# Changes to a minibinder against a DUF1492 protein

The starting design was a 66-residue minibinder whose two helices lay along a largely helical face of its target, a DUF1492 domain-containing protein from Eggerthellaceae.

Target: MADTEYERYRYDQARAYLEHVRALSCRTAALRAEVEAQRELADGVKAMGYGGRGSSGAQPDRMAETVARLQELVEGYCTELAAYVAEQEAAHERVRLMERPEHVRAITSYYLLGRTWERVCVDMGYTWDGMMALRRRAVTAFYDVMPTEWRDPRHPAV

Starting binder: MSEFEKWRKEQANEVKDALNDLIGDTKDVVDAFQEVLGDEYEDAFDDLQDKLSSAEEKVNDTVDSI

The two are predicted to dock like this:
Amino acid sequence: MADTEYERYRYDQARAYLEHVRALSCRTAALRAEVEAQRELADGVKAMGYGGRGSSGAQPDRMAETVARLQELVEGYCTELAAYVAEQEAAHERVRLMERPEHVRAITSYYLLGRTWERVCVDMGYTWDGMMALRRRAVTAFYDVMPTEWRDPRHPAV
Amino acid sequence: MSEFEKWRKEQANEVKDALNDLIGDTKDVVDAFQEVLGDEYEDAFDDLQDKLSSAEEKVNDTVDSI
């Protein structure tokens, strides 16, 4: 009973960190969608109002707003990419410390690379039930190597 | 190098290539707006391109260390 409770605690703590890392990869997909929207906007503006600074003379406020919006987009974009890459590096360093290669592969594929469990099953040759059991063991084992600042201080390791 | 370490580095390089493509696409968008808006905002567009190049360098350096 106590061992099961401790195993659930380890799983929950490790999963919280790993889900945070995975959430950053979803943020980068949103950034890609935003870039594609801005490309379409730029193409539309070019098609309508070509002439560089001289297009129909009356819209300096729109031009300034467009530049400011683009600046804001790029600043947020660079911030998100920096956070994603830093977290990826930190997570890879931690995952690499794990003992079992199958744990490393499963966690890397799903949490760091953003793949689905269905794809990970196919790539690793596991049945669905086998993969779900591996997932639980791998995530629980990750607790031993996870960043300690992500552990709940009210439940310290050892 | 083990087969697993080769696999892991190949996966990291795939991510690097995707991020570099994304950054390159963003630079193209910035260029497209600069073509439309002209020289009045040249300093702002130069700053944007510098920021994107710095992000590209950071991505490459960090992923290469993985």

Binder Leu22, Phe33, Leu37, Tyr41, Leu48 and Leu52 covered a hydrophobic stretch including target Met63, Val67, Leu70, Val74 and Tyr77. Acidic residues on the first helix paired with target Arg39, Lys46 and Arg115. Every structure and binding verdict here was computed, not measured.

1. Arg8Glu, Leu22Met and Asp25Asn changed an arginine near target Arg96, a leucine against target Arg32, Val35 and Tyr77, and an aspartate paired with target Arg39. The predicted verdict was an impaired binder, so the start remained the running best. Glu8 paired with Arg96, but Met22 lost Val35 and Asn25 lost the salt bridge, which may have outweighed that gain.

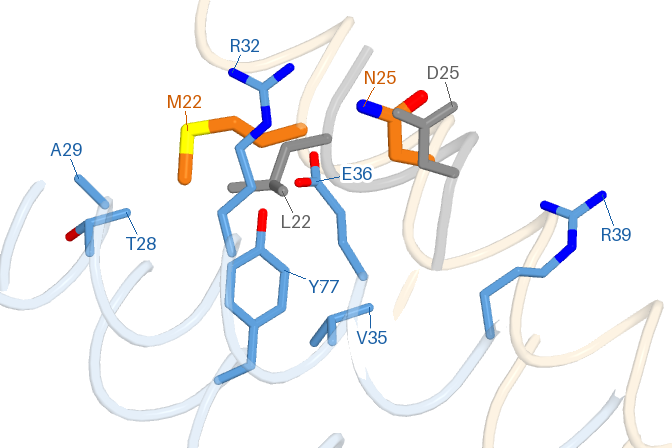
Leu22Met and Asp25Asn near target Arg32, Val35, Arg39 and Tyr77, with old side chains gray, new ones orange and target residues blue. Throughout, dashed lines are the polar contacts of just the one model drawn; only those that persist from model to model count as bonds in the text.

2. Arg8Leu, Phe33Tyr and Ile66Met replaced that same arginine, a ring against target Leu41, Ala42, Thr66 and Leu70, and an isoleucine touching target Glu89, His92 and Arg96. Together they appeared to favor binding in the model, and became the running best. Leu8 packed against target Arg96 and Val104, Tyr33 hydrogen-bonded to target Gln38, and Met66 kept Glu89 and His92. Relief of charge repulsion and the added hydrogen bond could both have contributed.

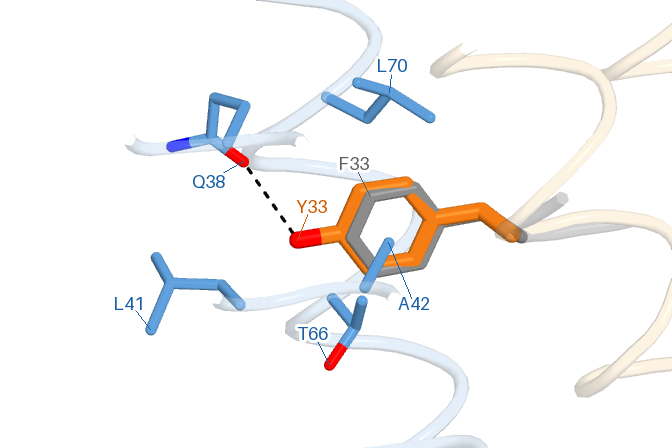
Phe33Tyr among target Gln38, Ala42, Thr66 and Leu70.

3. Asp25Glu, Asp28Glu and Val59Pro altered an aspartate now paired with target Arg32, another grazing target Arg39, and a valine on target Val85. So changed, the binder was expected to bind much less strongly. Both glutamates preserved the old contacts, but Pro59 and binder Thr62 lost Val85. Proline, which lacks a backbone amide hydrogen, probably disturbed the second helix.

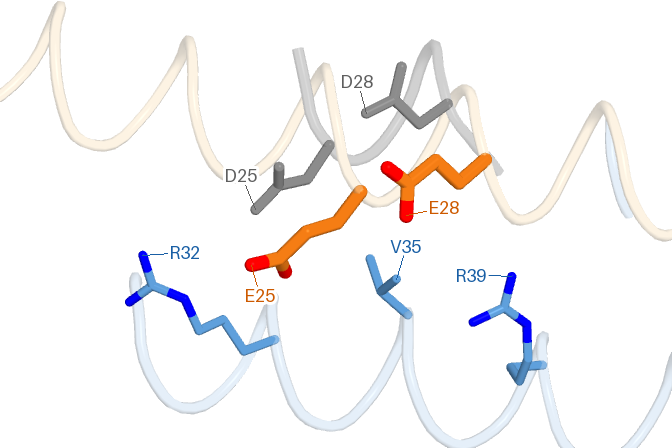
Asp25Glu and Asp28Glu beside target Arg32 and Arg39.

4. Gln11Glu, Glu14Leu and Leu48Glu replaced a glutamine on target Thr108 and Leu113, the partner of target Arg115, and a leucine on target Leu70, Gln71 and Val74. The computed verdict was a greatly impaired binder. The pose shifted, with Glu11 hydrogen-bonding to target His92 and Thr108, and Leu14 meeting Leu113. Likely costs were the lost Arg115 salt bridge and Glu48 lying near the like charge of target Glu75.

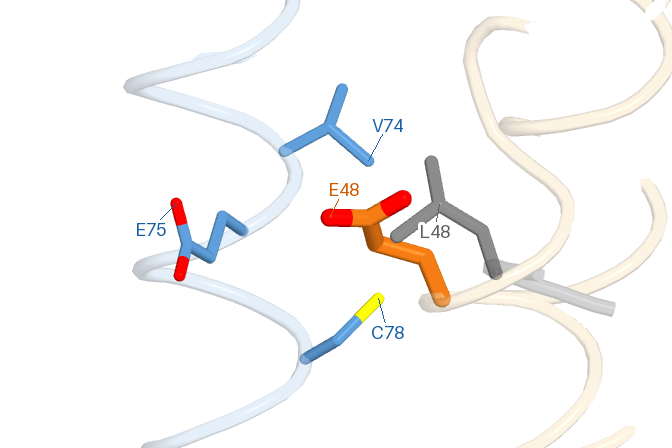
Leu48Glu by target Val74, Glu75 and Cys78, with the old binder superposed.

5. Glu5Ile, Thr26Glu and Leu52Pro changed residues that met target Arg96, Tyr77 and Val74, respectively. As a set, they appeared to disfavor predicted binding heavily. The candidate could not be placed reliably, so its contacts were unknown. A proline within a helix and a charge in a packed site were both plausible causes.

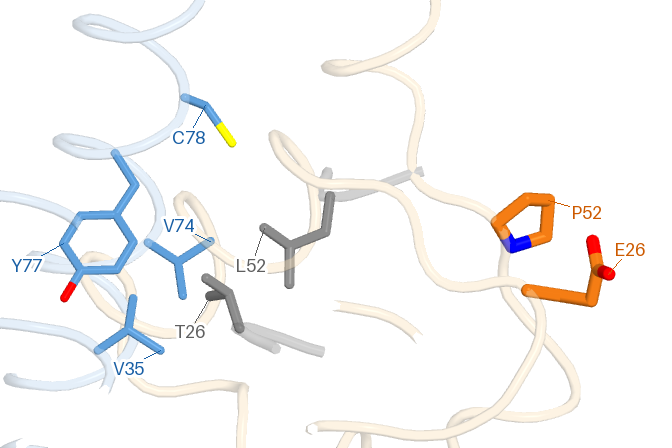
Thr26Glu and Leu52Pro laid onto the earlier pose, near target Val74 and Tyr77.

6. Trp7Glu, Tyr41Met and Met66Lys replaced an indole on target Arg105 and Thr108, a loop tyrosine on target Met63, Ala64 and Val67, and a methionine on target Glu89 and His92. With these changes, weaker binding was expected. In a different pose, Glu7 paired with target Arg115, while Met41 only skimmed the surface and Lys66 found no lasting partner. One salt bridge apparently could not replace the lost packing.

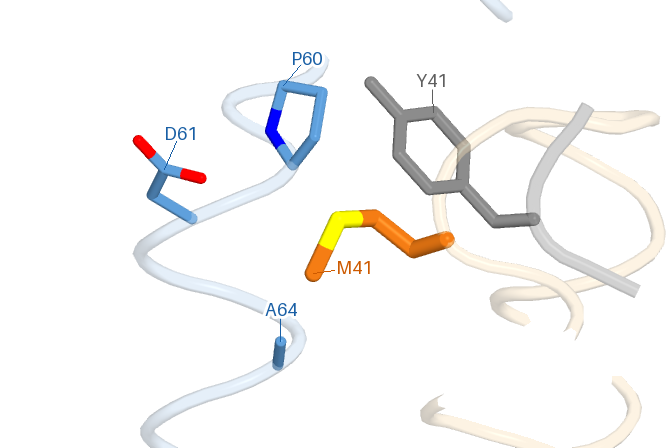
Tyr41Met near target Pro60, Asp61 and Ala64, with the old binder superposed.

7. Leu19Ile, Tyr33Asn and Glu35Gln altered a leucine on target Tyr84, the ring bonded to target Gln38, and the partner of target Lys46. The prediction was an impaired binder. Ile19 kept Tyr84, Asn33 reached only target Leu70, and Gln35 held Lys46 through a hydrogen bond. Losing the ring, the charge pair or both probably explained the decline.

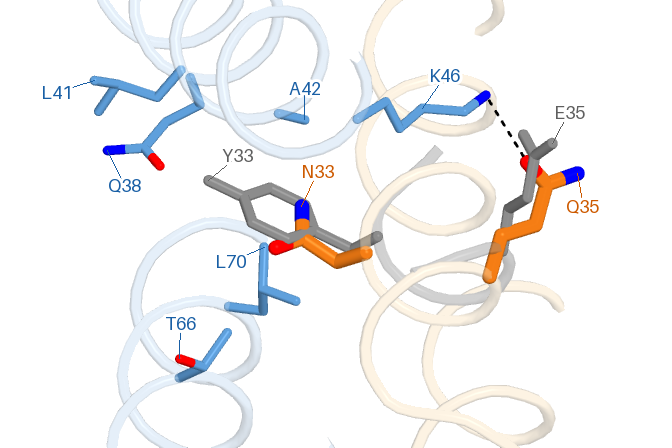
Tyr33Asn and Glu35Gln with target Gln38, Lys46 and Leu70.

8. Leu19Trp, Glu35Pro and Lys51Tyr changed the same partners of target Tyr84 and Lys46, plus a lysine brushing target Cys78. Together they appeared to disfavor modelled binding severely. The binder sat differently, with Trp19 among target Val35, Leu70 and Tyr77, Tyr51 on target Val67, and Pro35 disengaged. A bulky indole and a helical proline may have been incompatible with the earlier fit.

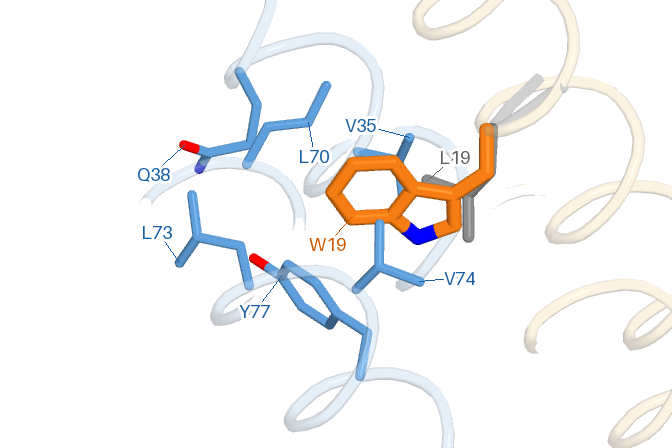
Leu19Trp among target Val35, Leu70, Val74 and Tyr77, with the old binder superposed.

9. Gln11Leu, Tyr33Val and Val59Trp replaced the glutamine on target Thr108 and Leu113, the ring between target Gln38 and Leu70, and the valine on target Val85. This candidate was expected to bind far less strongly. In another pose, Leu11 met target Arg105 and Thr108, Val33 target Leu70 and Val74, and Trp59 target His92. Shrinking one packed residue while enlarging another probably spoiled the shape match.

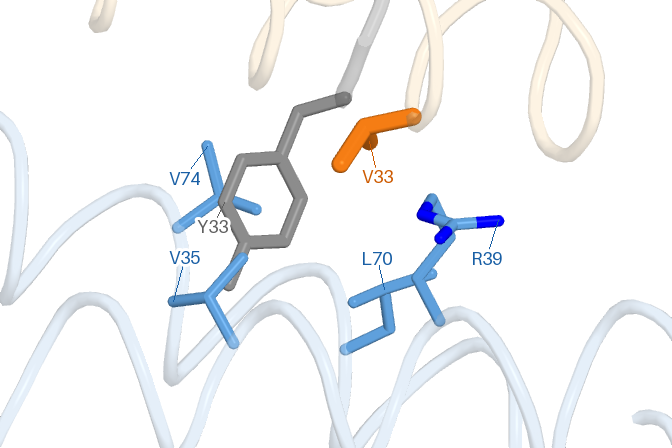
Tyr33Val near target Leu70 and Val74, with the old binder superposed.

10. Phe4Gln replaced a ring lying on target Pro101 and Val104. The predicted verdict was an improved binder, and it became the running best. Gln4 kept only Val104, and binder Gln11 lost target Thr108. The gain belonged to this single change, but the contacts did not explain it.

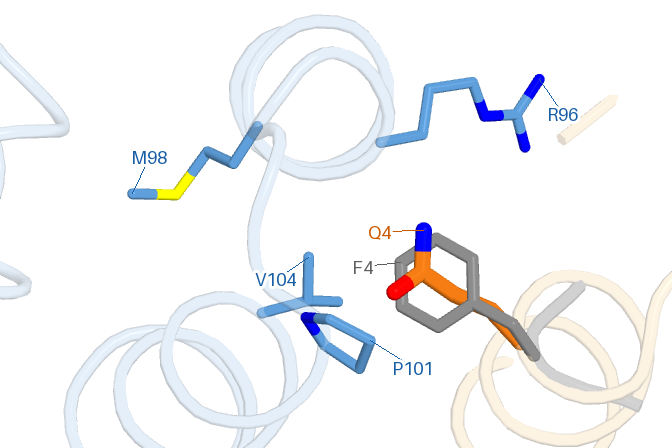
Phe4Gln beside target Pro101 and Val104.

11. Ala18Asp, Leu37Phe and Ala55Leu changed an alanine grazing target Arg32, a leucine on target Tyr50, Met63 and Thr66, and an alanine just reaching target Cys78. Jointly they appeared to favor computed binding, and all were carried forward. Asp18 made a backbone hydrogen bond with Arg32, Phe37 traded Tyr50 for target Val67, and Leu55 covered target Tyr77, Cys78, Leu81 and Ala82. Fuller hydrophobic packing was a likely reason, though no change was tested alone.

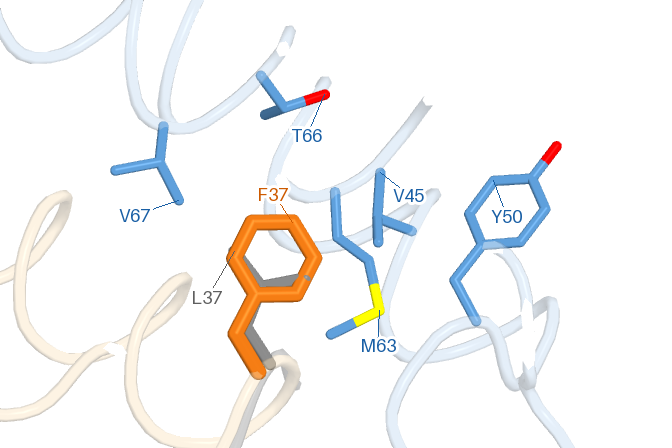
Leu37Phe among target Tyr50, Met63, Thr66 and Val67.

12. Val36Ile, Glu42Lys and Ser53Asp altered a valine on target Val45, Lys46 and Tyr50, and two residues without stable target contacts. So changed, the binder was predicted to bind much more weakly. Ile36 met target Val67 instead, the other two stayed unengaged, and binder Lys51 lost its salt bridge to target Glu75. The valine's site may have been tight, though indirect effects of the charge changes remained possible.

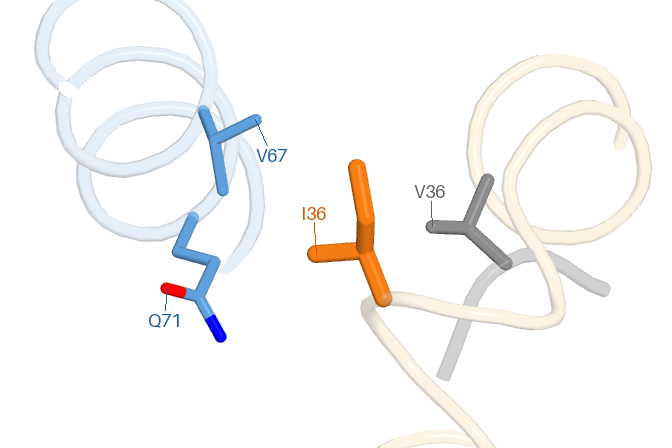
Val36Ile near target Val67 and Gln71, with the old binder superposed.

13. Trp7Asp, Ile23Val and Phe37Met replaced the indole on target Arg105 and Thr108, an isoleucine skimming target Tyr77 and Leu81, and the ring on target Met63, Thr66 and Val67. The modelled verdict was a severely impaired binder. Asp7 kept only Arg105, Val23 stayed marginal, and Met37 exchanged Val67 for target Tyr50. Removing two aromatic surfaces probably cost more than new hydrogen bonds elsewhere returned.

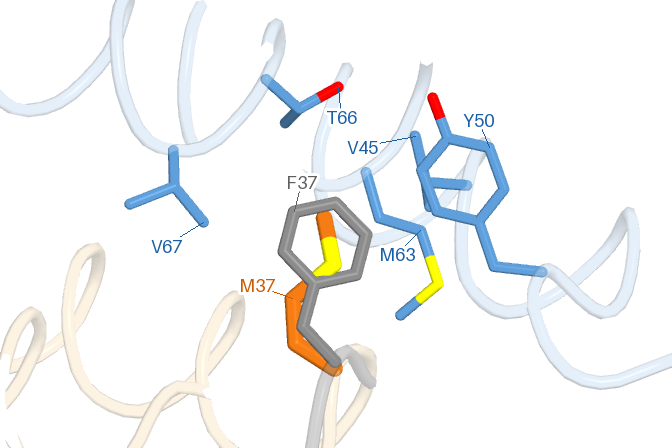
Phe37Met with target Tyr50, Met63, Thr66 and Val67.

14. Leu19Met, Lys58Ile and Met66Thr changed the leucine on target Tyr84, a lysine brushing target Ala82, and the methionine at target Glu89, His92 and Arg96. Together they appeared to disfavor predicted binding strongly. Met19 added target Thr28, Ile58 grazed target Val85, and the new threonine scarcely reached Arg96. Lost packing at the binder's C-terminus was a plausible cause.

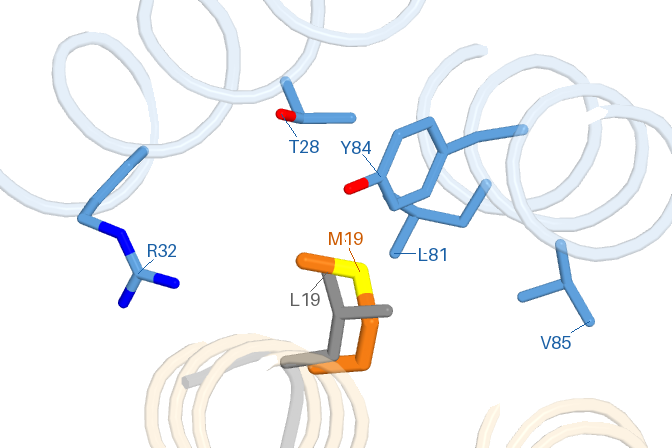
Leu19Met near target Thr28 and Tyr84.

15. Gln34Glu, Phe37Tyr and Leu55Met altered an unengaged glutamine, the ring on target Met63, Thr66 and Val67, and the leucine spanning target Tyr77 to Ala82. This candidate was expected to bind about as strongly, and the running best stood. Glu34 stayed free, Tyr37 swapped Val67 for target Val45, and Met55 lost only Tyr77. Similar side chains presumably preserved enough packing.

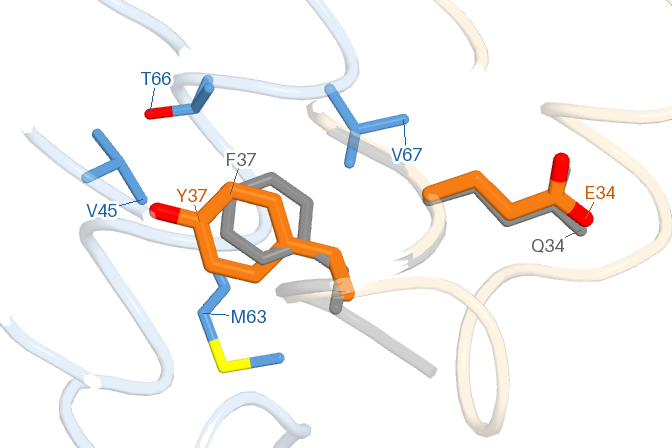
Phe37Tyr and Gln34Glu with target Val45, Met63, Thr66 and Val67.

16. Leu48Arg replaced the leucine against target Leu70, Gln71 and Val74. The computed verdict was an impaired binder. Arg48 formed a salt bridge with target Glu75 but lost Leu70. Consistent with the earlier glutamate candidate, this suggested that the site preferred hydrophobic packing to either charge.

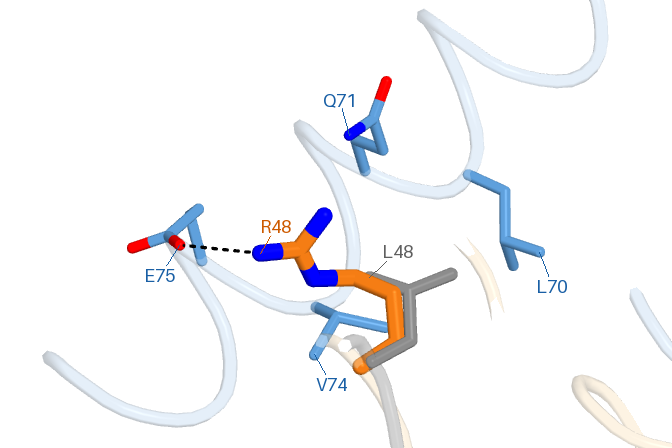
Leu48Arg beside target Leu70, Gln71, Val74 and Glu75.

17. Tyr33Trp, Ser65Val and Met66Arg changed the ring bonded to target Gln38, a serine grazing target Glu89, and the methionine at target Glu89, His92 and Arg96. As a group, they appeared to disfavor modelled binding sharply. Trp33 kept the hydrogen bond and added target Leu41 and Val45, but Val65 and Arg66 were disengaged, and binder Tyr41 lost target Ala64. The detached end, crowding by the indole or both may have been responsible.

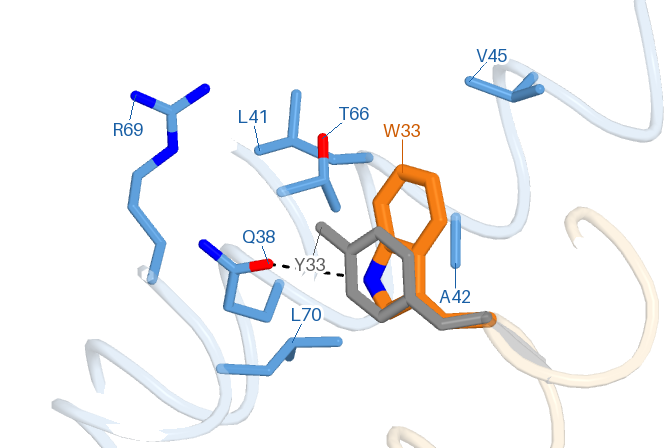
Tyr33Trp among target Gln38, Leu41, Val45 and Leu70.

The overall best was candidate 11, predicted to bind far better than the start. It carried Phe4Gln, Arg8Leu, Ala18Asp, Phe33Tyr, Leu37Phe, Ala55Leu and Ile66Met.

Final binder: MSEQEKWLKEQANEVKDDLNDLIGDTKDVVDAYQEVFGDEYEDAFDDLQDKLSSLEEKVNDTVDSM

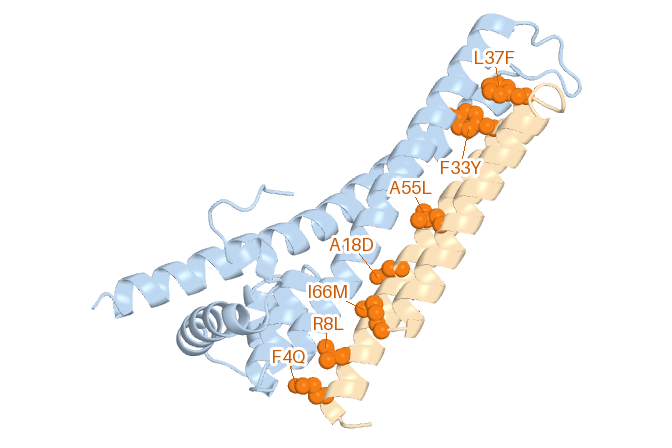
The final complex, with the target pale blue, the binder pale orange and side chains differing from the start as orange spheres.

The predictions favored a long hydrophobic binder face: leucines at 22, 48, 52 and 55, valines at 36 and 59, and rings at 7, 33, 37 and 41. Tyrosine at 33 combined packing with a hydrogen bond to target Gln38, while tyrosine at 37 and methionine at 55 were tolerated together. Near the binder's ends, the favored residues were Gln4, an uncharged Leu8 beside target Arg96, and Met66 against target Glu89 and His92. Binder acids at 14, 25 and 35 matched target Arg115, Arg32 and Lys46.

The predictions disfavored candidates with helical prolines, charge at binder position 48, acids in place of Trp7, small residues at 33, or polar replacements for Met66. Only Phe4Gln and Leu48Arg were tested alone, so the other preferences remained inferences from contacts and combined changes.